# Tuning a nanobody against the chemotaxis protein CheW

The surface of CheW covered by this nanobody was a largely hydrophobic patch built from helices, strands and loops, with backbone groups available for hydrogen bonding. The target came from Pseudomonadota. All structures and binding outcomes described here were computed, not measured.

Target sequence: MARKFNLRQFQTDLSRRMQEAALMPAQASRLGFQAAGANWLVSLEEIDEVMPLPEIVAAPGTARWFRGMTNIRGNLYAVTDLSDFLEGNPTQESVDSRLLLVHRKHGINAALIIQRSLGLRQIGQFEKLDGQARWACSGDSYRESGGTQWVEIDLVRLLADPAFLSVEAQ

Starting nanobody: QVQLVESGGGLVRPGGSLRLSCAASGSISGANLLGWYRQAPGKQRELVARIIKDGSTLYADSVKGRFTISRDNAKNAVYLQMNSLKPEDTAVYYCNAFFLTPIRTAYWGQGTQVTVSS

Structure prediction before any mutation:
Amino acid sequence: MARKFNLRQFQTDLSRRMQEAALMPAQASRLGFQAAGANWLVSLEEIDEVMPLPEIVAAPGTARWFRGMTNIRGNLYAVTDLSDFLEGNPTQESVDSRLLLVHRKHGINAALIIQRSLGLRQIGQFEKLDGQARWACSGDSYRESGGTQWVEIDLVRLLADPAFLSVEAQ
Amino acid sequence: QVQLVESGGGLVRPGGSLRLSCAASGSISGANLLGWYRQAPGKQRELVARIIKDGSTLYADSVKGRFTISRDNAKNAVYLQMNSLKPEDTAVYYCNAFFLTPIRTAYWGQGTQVTVSS
């Protein structure tokens, strides 16, 4: 934020209370999700939405992790199985599996299959860990009270990775 | 089919400037992303700068404020202005064009060497 401070159009006194809550660092709010055997965090400003898996039309001659294309409200999205891309292990799809739509500001209409959403997290109280980046798209790592570990996904790094951009089958 | 050819690399002293050009043989007006990447010896290729159809730009933190990407659709070209060059900017620089449709396709140039040395 620039934003940070993100001021939204709200009504009167309720709007002021919500603006004060939004001044809690918006950078501390994340969506949690499971993929590639790990717990991930992504900044809400980096995604458009999380939705149930839609029908995906496969594209011949592409890598297995590139699951194909889907049309979402008139916009064509390229779908990647994130676990398969990162680890070579296809997501075992379930009723909990989701499609994470990367925010349109990135310009490539990318969508990621994730194993499940883990809901919103406020990471302000998480302990930041000194990093060992396991994946090129890894950002900072954290430990939640209770011991759960999380890694941030850096969608800019993911979307800029030449391996991600090249979908031809080997 | 699109072919990309970079030019403008060379040897320059620290603090100097270079302007890279990327000429395309096919139309790039429909490209979803146009960008510059670089690869230093022994390292992975990394994004330096990119520009999308609406003109919005993105820069790697290490070059922000020093490098400027631009495009000229009439000349079918993309440029990278590099100022305040540092030895750590030494790398082969690659032009990239990315199309989402009909199938995700990335085109790469062969690269141009930039060397920053006293």

Numbering is sequential along each chain and follows no antibody scheme. At the start, the nanobody's framework residues Tyr37, Arg45, Leu47 and Trp108 covered CheW Ala160 and Pro162. Its Leu33 and Phe98 met CheW Ile108, while CDR3 reached on toward CheW Thr62 and Phe66.

## L100Q

Predicted binding was greatly improved by L100Q in CDR3. The leucine had rested against CheW Asn109, whereas glutamine hydrogen-bonded to that residue's backbone and lay against Ile108. Nanobody Asn32 also gained contact with CheW Ile108. An amide probably suited this spot because it could pair with a backbone group that leucine could only cover. This design became the running best.

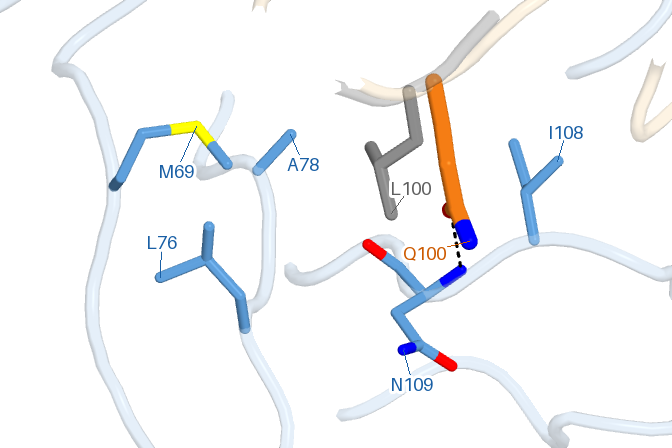
L100Q, with the old side chain in gray, the new one in orange, and CheW residues including Ile108 and Asn109 in blue. In every panel, a dashed line is a polar contact in that particular model; the text follows the consensus of the predictions, so the two can differ.

## P102S

The calculation disfavored P102S, also in CDR3. Proline had no consistent target contact, and serine only grazed CheW Met69. Nanobody Gln100 and Arg104 lost contact with CheW Ile108 and Ala78, respectively, so the rigid proline may have been holding the loop in shape. It was retained.

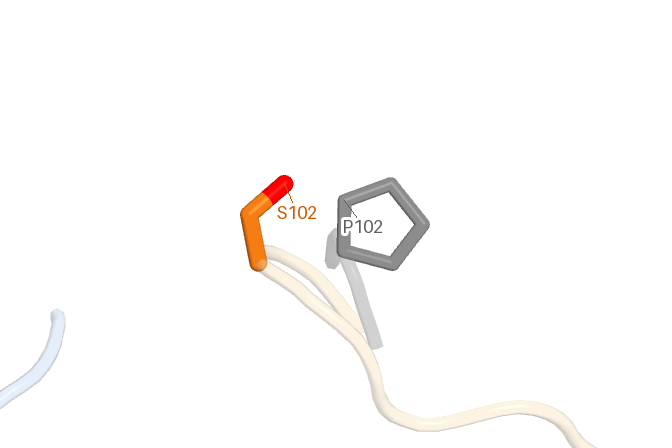
P102S, with no CheW residue near enough to be drawn.

## R104K

R104K reduced predicted binding and was dropped. The CDR3 arginine had lain against CheW Phe66, Ala78, Phe164 and Val167, while lysine kept only Phe66 and Val167. Since the charge was conserved, the difference probably came from shape, as lysine lacks arginine's broad, flat tip.

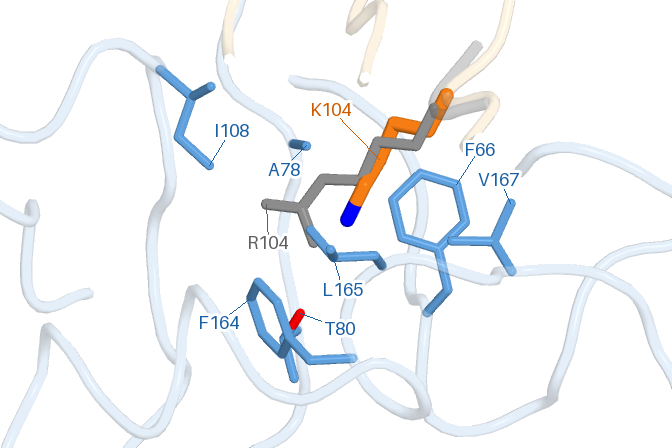
R104K among CheW Phe66, Ala78, Phe164 and Val167.

## N96T

N96T, at the base of CDR3, was strongly disfavored by the calculation. Asparagine had only brushed CheW Leu165, and threonine made no lasting contact. Nanobody Asn32 and Gln100 both came away from CheW Ile108, suggesting that the branched threonine disturbed how the loops were supported. Asn96 stayed.

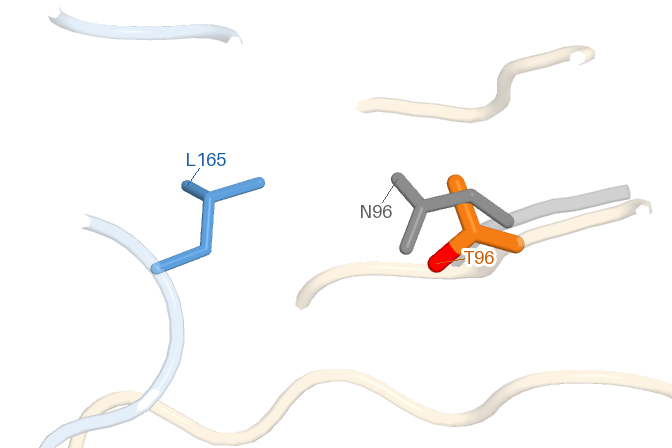
N96T near CheW Leu165.

## L33K

With L33K in CDR1, predicted binding was reduced. Leucine had packed against CheW Ile108, and lysine exchanged that contact for a hydrogen bond to the backbone of CheW Leu159. The bond apparently did not repay the cost of putting a charge among hydrophobic side chains, and leucine was kept.

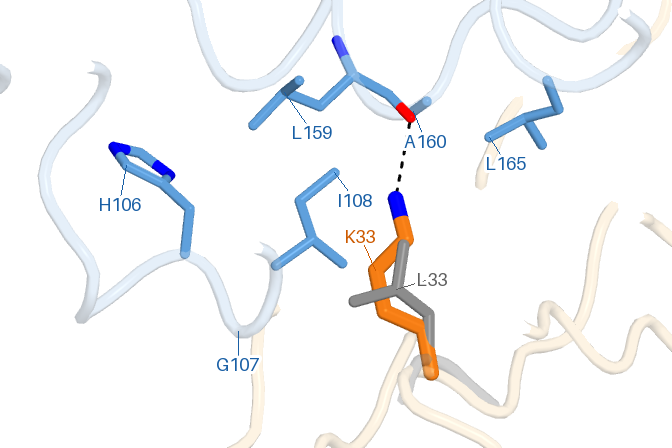
L33K beside CheW Ile108, Leu159 and Leu165.

## R50K

Predicted binding was sharply reduced by R50K in CDR2. Arginine had made only glancing contact with CheW His106, while lysine hydrogen-bonded to its backbone. However, nanobody Asn32 lost CheW Ile108, and nanobody Leu58 lost CheW Val156. The new bond may have come at the expense of the surrounding fit. The running best stood.

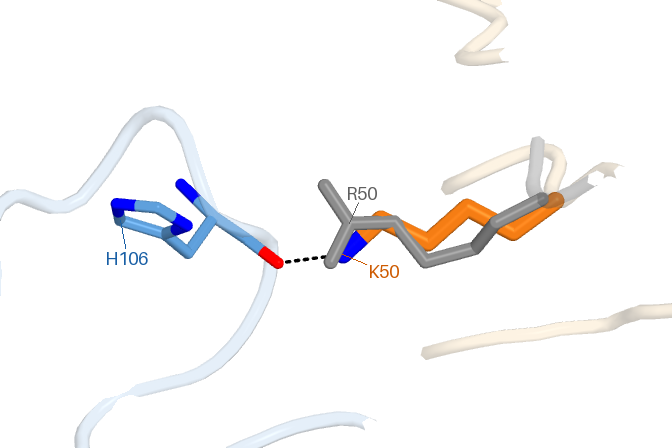
R50K next to CheW His106.

## N32H

The calculation strongly disfavored the CDR1 substitution N32H, and it was discarded. Histidine lay against CheW Ile108 just as asparagine had, while nanobody Arg104 traded CheW Ala78 for Leu165. These contacts did not explain so large a drop.

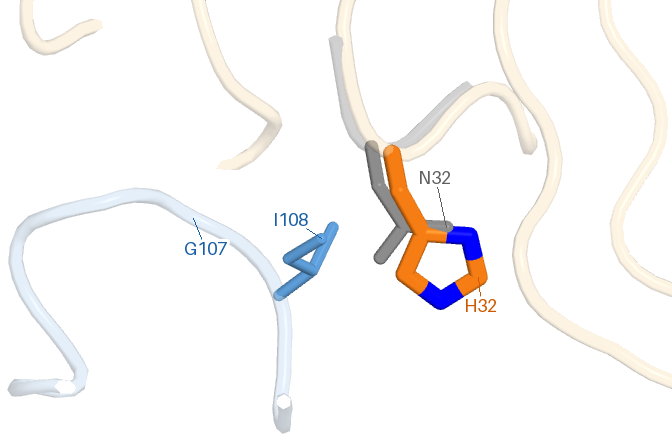
N32H alongside CheW Gly107 and Ile108.

## Q100H

Q100H greatly reduced predicted binding. Histidine gave up glutamine's hydrogen bond to the CheW Asn109 backbone, bonding instead to the backbone of Leu76 and touching Tyr77, Ala78 and Asn109. Neither it nor nanobody Asn32 still met CheW Ile108. Where the side chain was anchored seemed to matter more than how much surface it touched, and Gln100 remained.

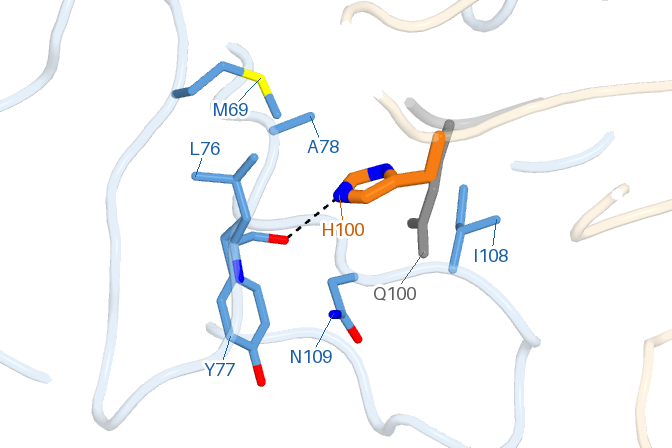
Q100H with CheW Leu76, Tyr77, Ala78 and Asn109.

## L58N

L58N in CDR2 was favored by the calculation. Asparagine kept leucine's contact with CheW Val156, and nanobody Arg50 now reached that valine too, although nanobody Arg104 left CheW Phe164. The benefit may have come from letting Arg50 settle, since the amide made no hydrogen bond to the target. The running best now carried L58N/L100Q.

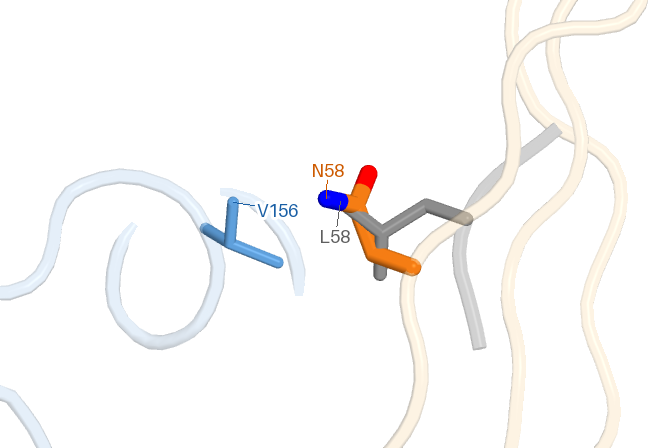
L58N beside CheW Val156.

## L33R

Predicted binding was much reduced with L33R. Arginine preserved leucine's contact with CheW Ile108 and added a hydrogen bond to the Leu159 backbone. Meanwhile, nanobody Asn32 lost CheW Ile108, and nanobody Arg50 and Asn58 lost CheW Val156. As with lysine, a long, charged side chain appeared to fit poorly here, so Leu33 stayed.

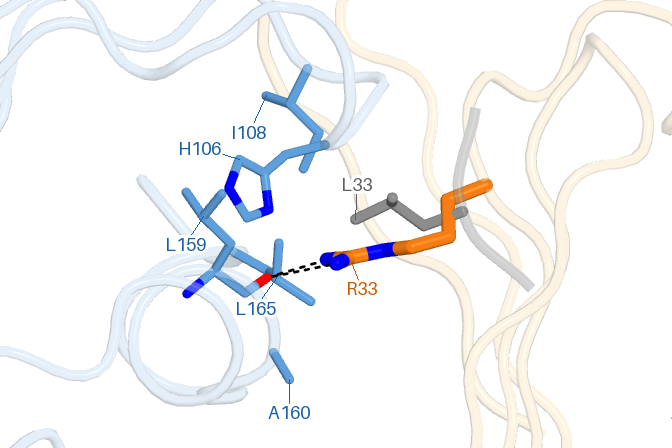
L33R amid CheW Ile108, Leu159 and Leu165.

## Q100M

The design carrying Q100M was disfavored by the calculation and set aside. Methionine, similar in length to glutamine, still lay against CheW Ile108 but lacked the hydrogen bond to the Asn109 backbone. This pointed to glutamine's polar tip as a useful feature beyond its reach alone.

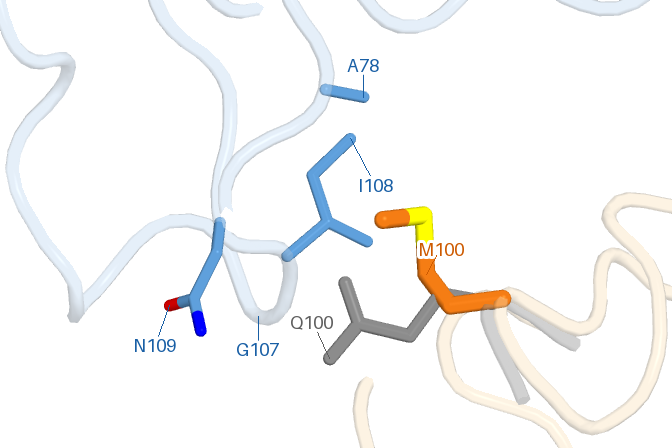
Q100M close to CheW Ile108 and Asn109.

## R104G

R104G improved predicted binding. Arginine had been resting on CheW Phe66 and Ala78, whereas glycine only skimmed Val167. The gains were next door in CDR3, where Pro102 now packed against CheW Met69 and Leu76, and Ile103 reached CheW Ala59.

Removing the side chain, or freeing the backbone, probably let the loop settle onto this hydrophobic surface. Lysine, still long and charged, would have offered neither advantage. The running best became L58N/L100Q/R104G.

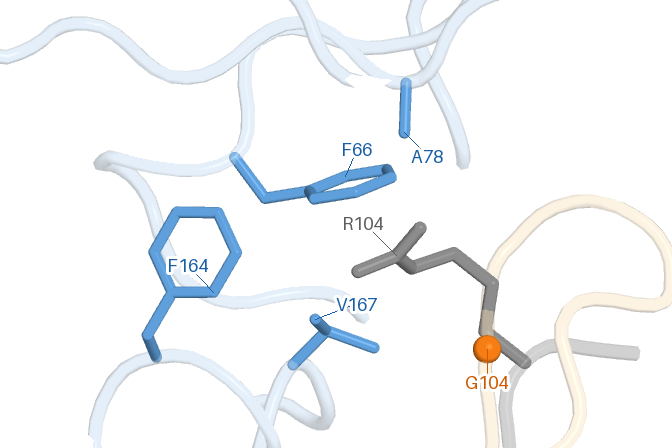
R104G with CheW Phe66, Ala78, Phe164 and Val167.

## N58L

The reversion N58L left predicted binding essentially unchanged. Leucine touched CheW Val156 as asparagine had, nanobody Arg50 lost that valine, and nanobody Leu33 gained CheW Gly107. Asparagine's earlier advantage therefore seemed to depend on the rest of the design. The running best kept Asn58.

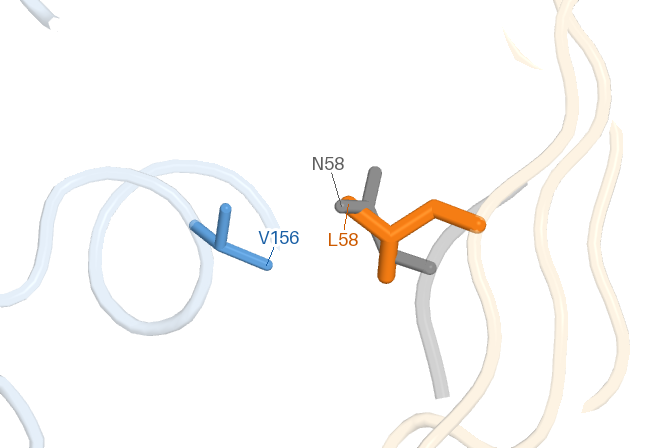
N58L next to CheW Val156.

## Q100D

Q100D was heavily disfavored by the calculation. Like glutamine, aspartate hydrogen-bonded to the CheW Asn109 backbone, and it also touched Ile108. However, nanobody Pro102 lost CheW Met69 and Leu76. The bond alone was evidently insufficient, and the shorter, charged side chain may have pulled the loop out of place. Glutamine was retained.

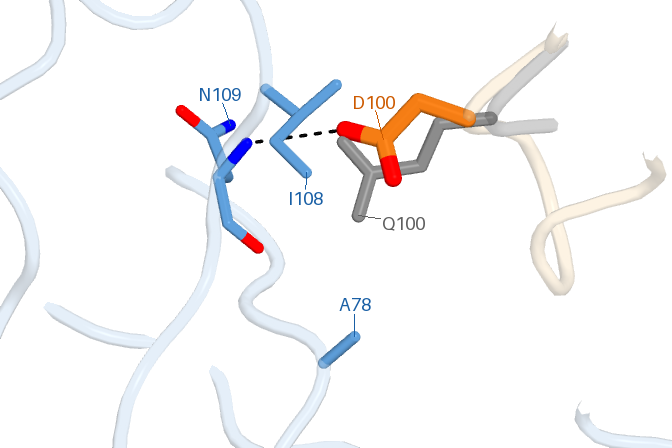
Q100D near CheW Ala78, Ile108 and Asn109.

## F98L

Predicted binding was reduced by F98L in CDR3. Leucine kept phenylalanine's partners, CheW Ile108 and Leu165, but nanobody Ile103 slipped off CheW Ala59. The larger aromatic ring probably filled the space between those partners more completely, and it stayed.

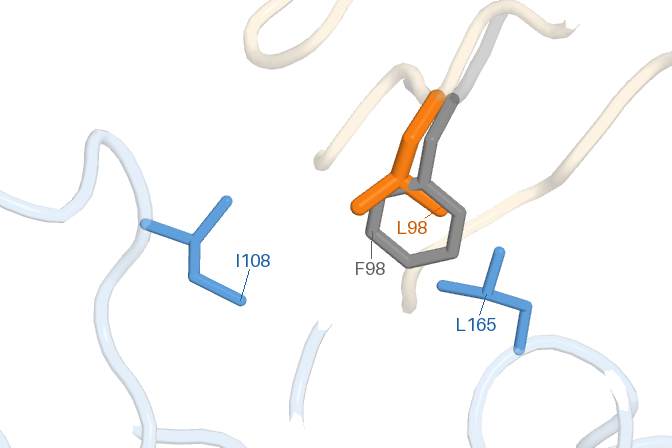
F98L with CheW Ile108 and Leu165.

## Q100T

The calculation disfavored Q100T, leaving the running best as it was. Threonine touched CheW Ile108 but did not reproduce glutamine's bond to the Asn109 backbone, and nanobody Ile103 lost CheW Met69. Although polar, threonine was probably too short to bridge the gap from this position.

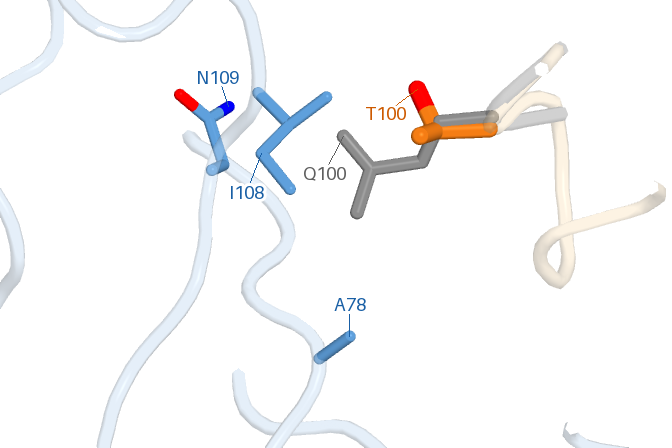
Q100T beside CheW Ala78, Ile108 and Asn109.

## L33M

With L33M, predicted binding was about unchanged. Methionine packed against CheW Ile108 as leucine had, consistent with a site that tolerated another uncharged, hydrophobic side chain. The substitution was not carried forward.

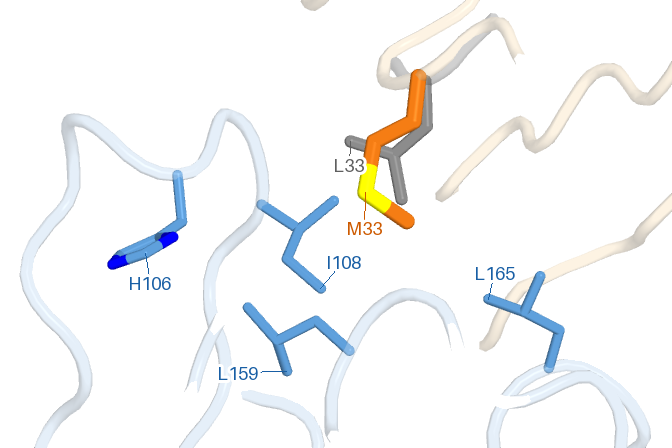
L33M among CheW His106, Ile108, Leu159 and Leu165.

## The overall best design and what CheW wanted

The best design was L58N/L100Q/R104G. Its predicted binding was greatly improved over the start, and its interface was modelled with confidence.

Final nanobody: QVQLVESGGGLVRPGGSLRLSCAASGSISGANLLGWYRQAPGKQRELVARIIKDGSTNYADSVKGRFTISRDNAKNAVYLQMNSLKPEDTAVYYCNAFFQTPIGTAYWGQGTQVTVSS

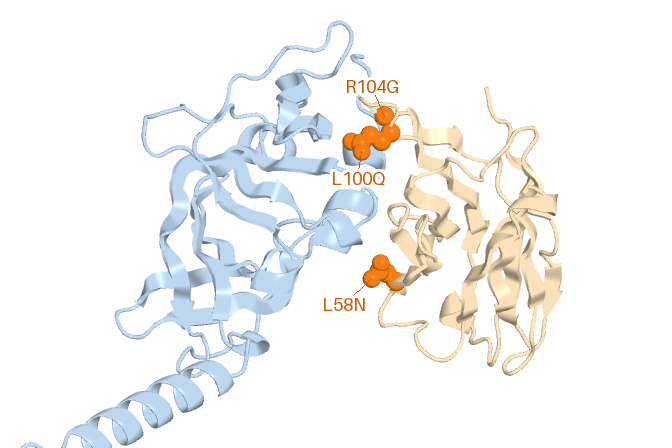
The final complex, with CheW in pale blue, the nanobody in pale orange, and the L58N/L100Q/R104G positions as orange spheres.

The predictions favored a hydrophobic center, with nanobody Leu33 and Phe98 against CheW Ile108 and Phe98 also against Leu165. Leucine or methionine served at position 33, while position 98 preferred the aromatic ring. Around this center, nanobody Gln100, Asn32 and Tyr37 hydrogen-bonded to the backbones of CheW Asn109, Gly107 and Ala160, respectively. Glutamine's long, neutral amide outperformed every alternative tried at position 100. The framework contacts with CheW Ala160 and Pro162 were never tested by substitution.

In CDR3, the predictions favored glycine at 104, with Pro102 and Ile103 covering the patch formed by CheW Ala59, Phe66, Met69 and Leu76. They also favored keeping nanobody Asn32, Asn96 and Arg50, the last of which ended up hydrogen-bonded to CheW His106. Position 58 finally accepted either asparagine or leucine.

The changes to avoid, by these predictions, were positive charge at nanobody position 33, serine at 102, and swaps at 32, 50 and 96, even ones as mild-looking as R50K. A new hydrogen bond was repeatedly a poor trade when packing around CheW Ile108 or Val156 was lost along with it.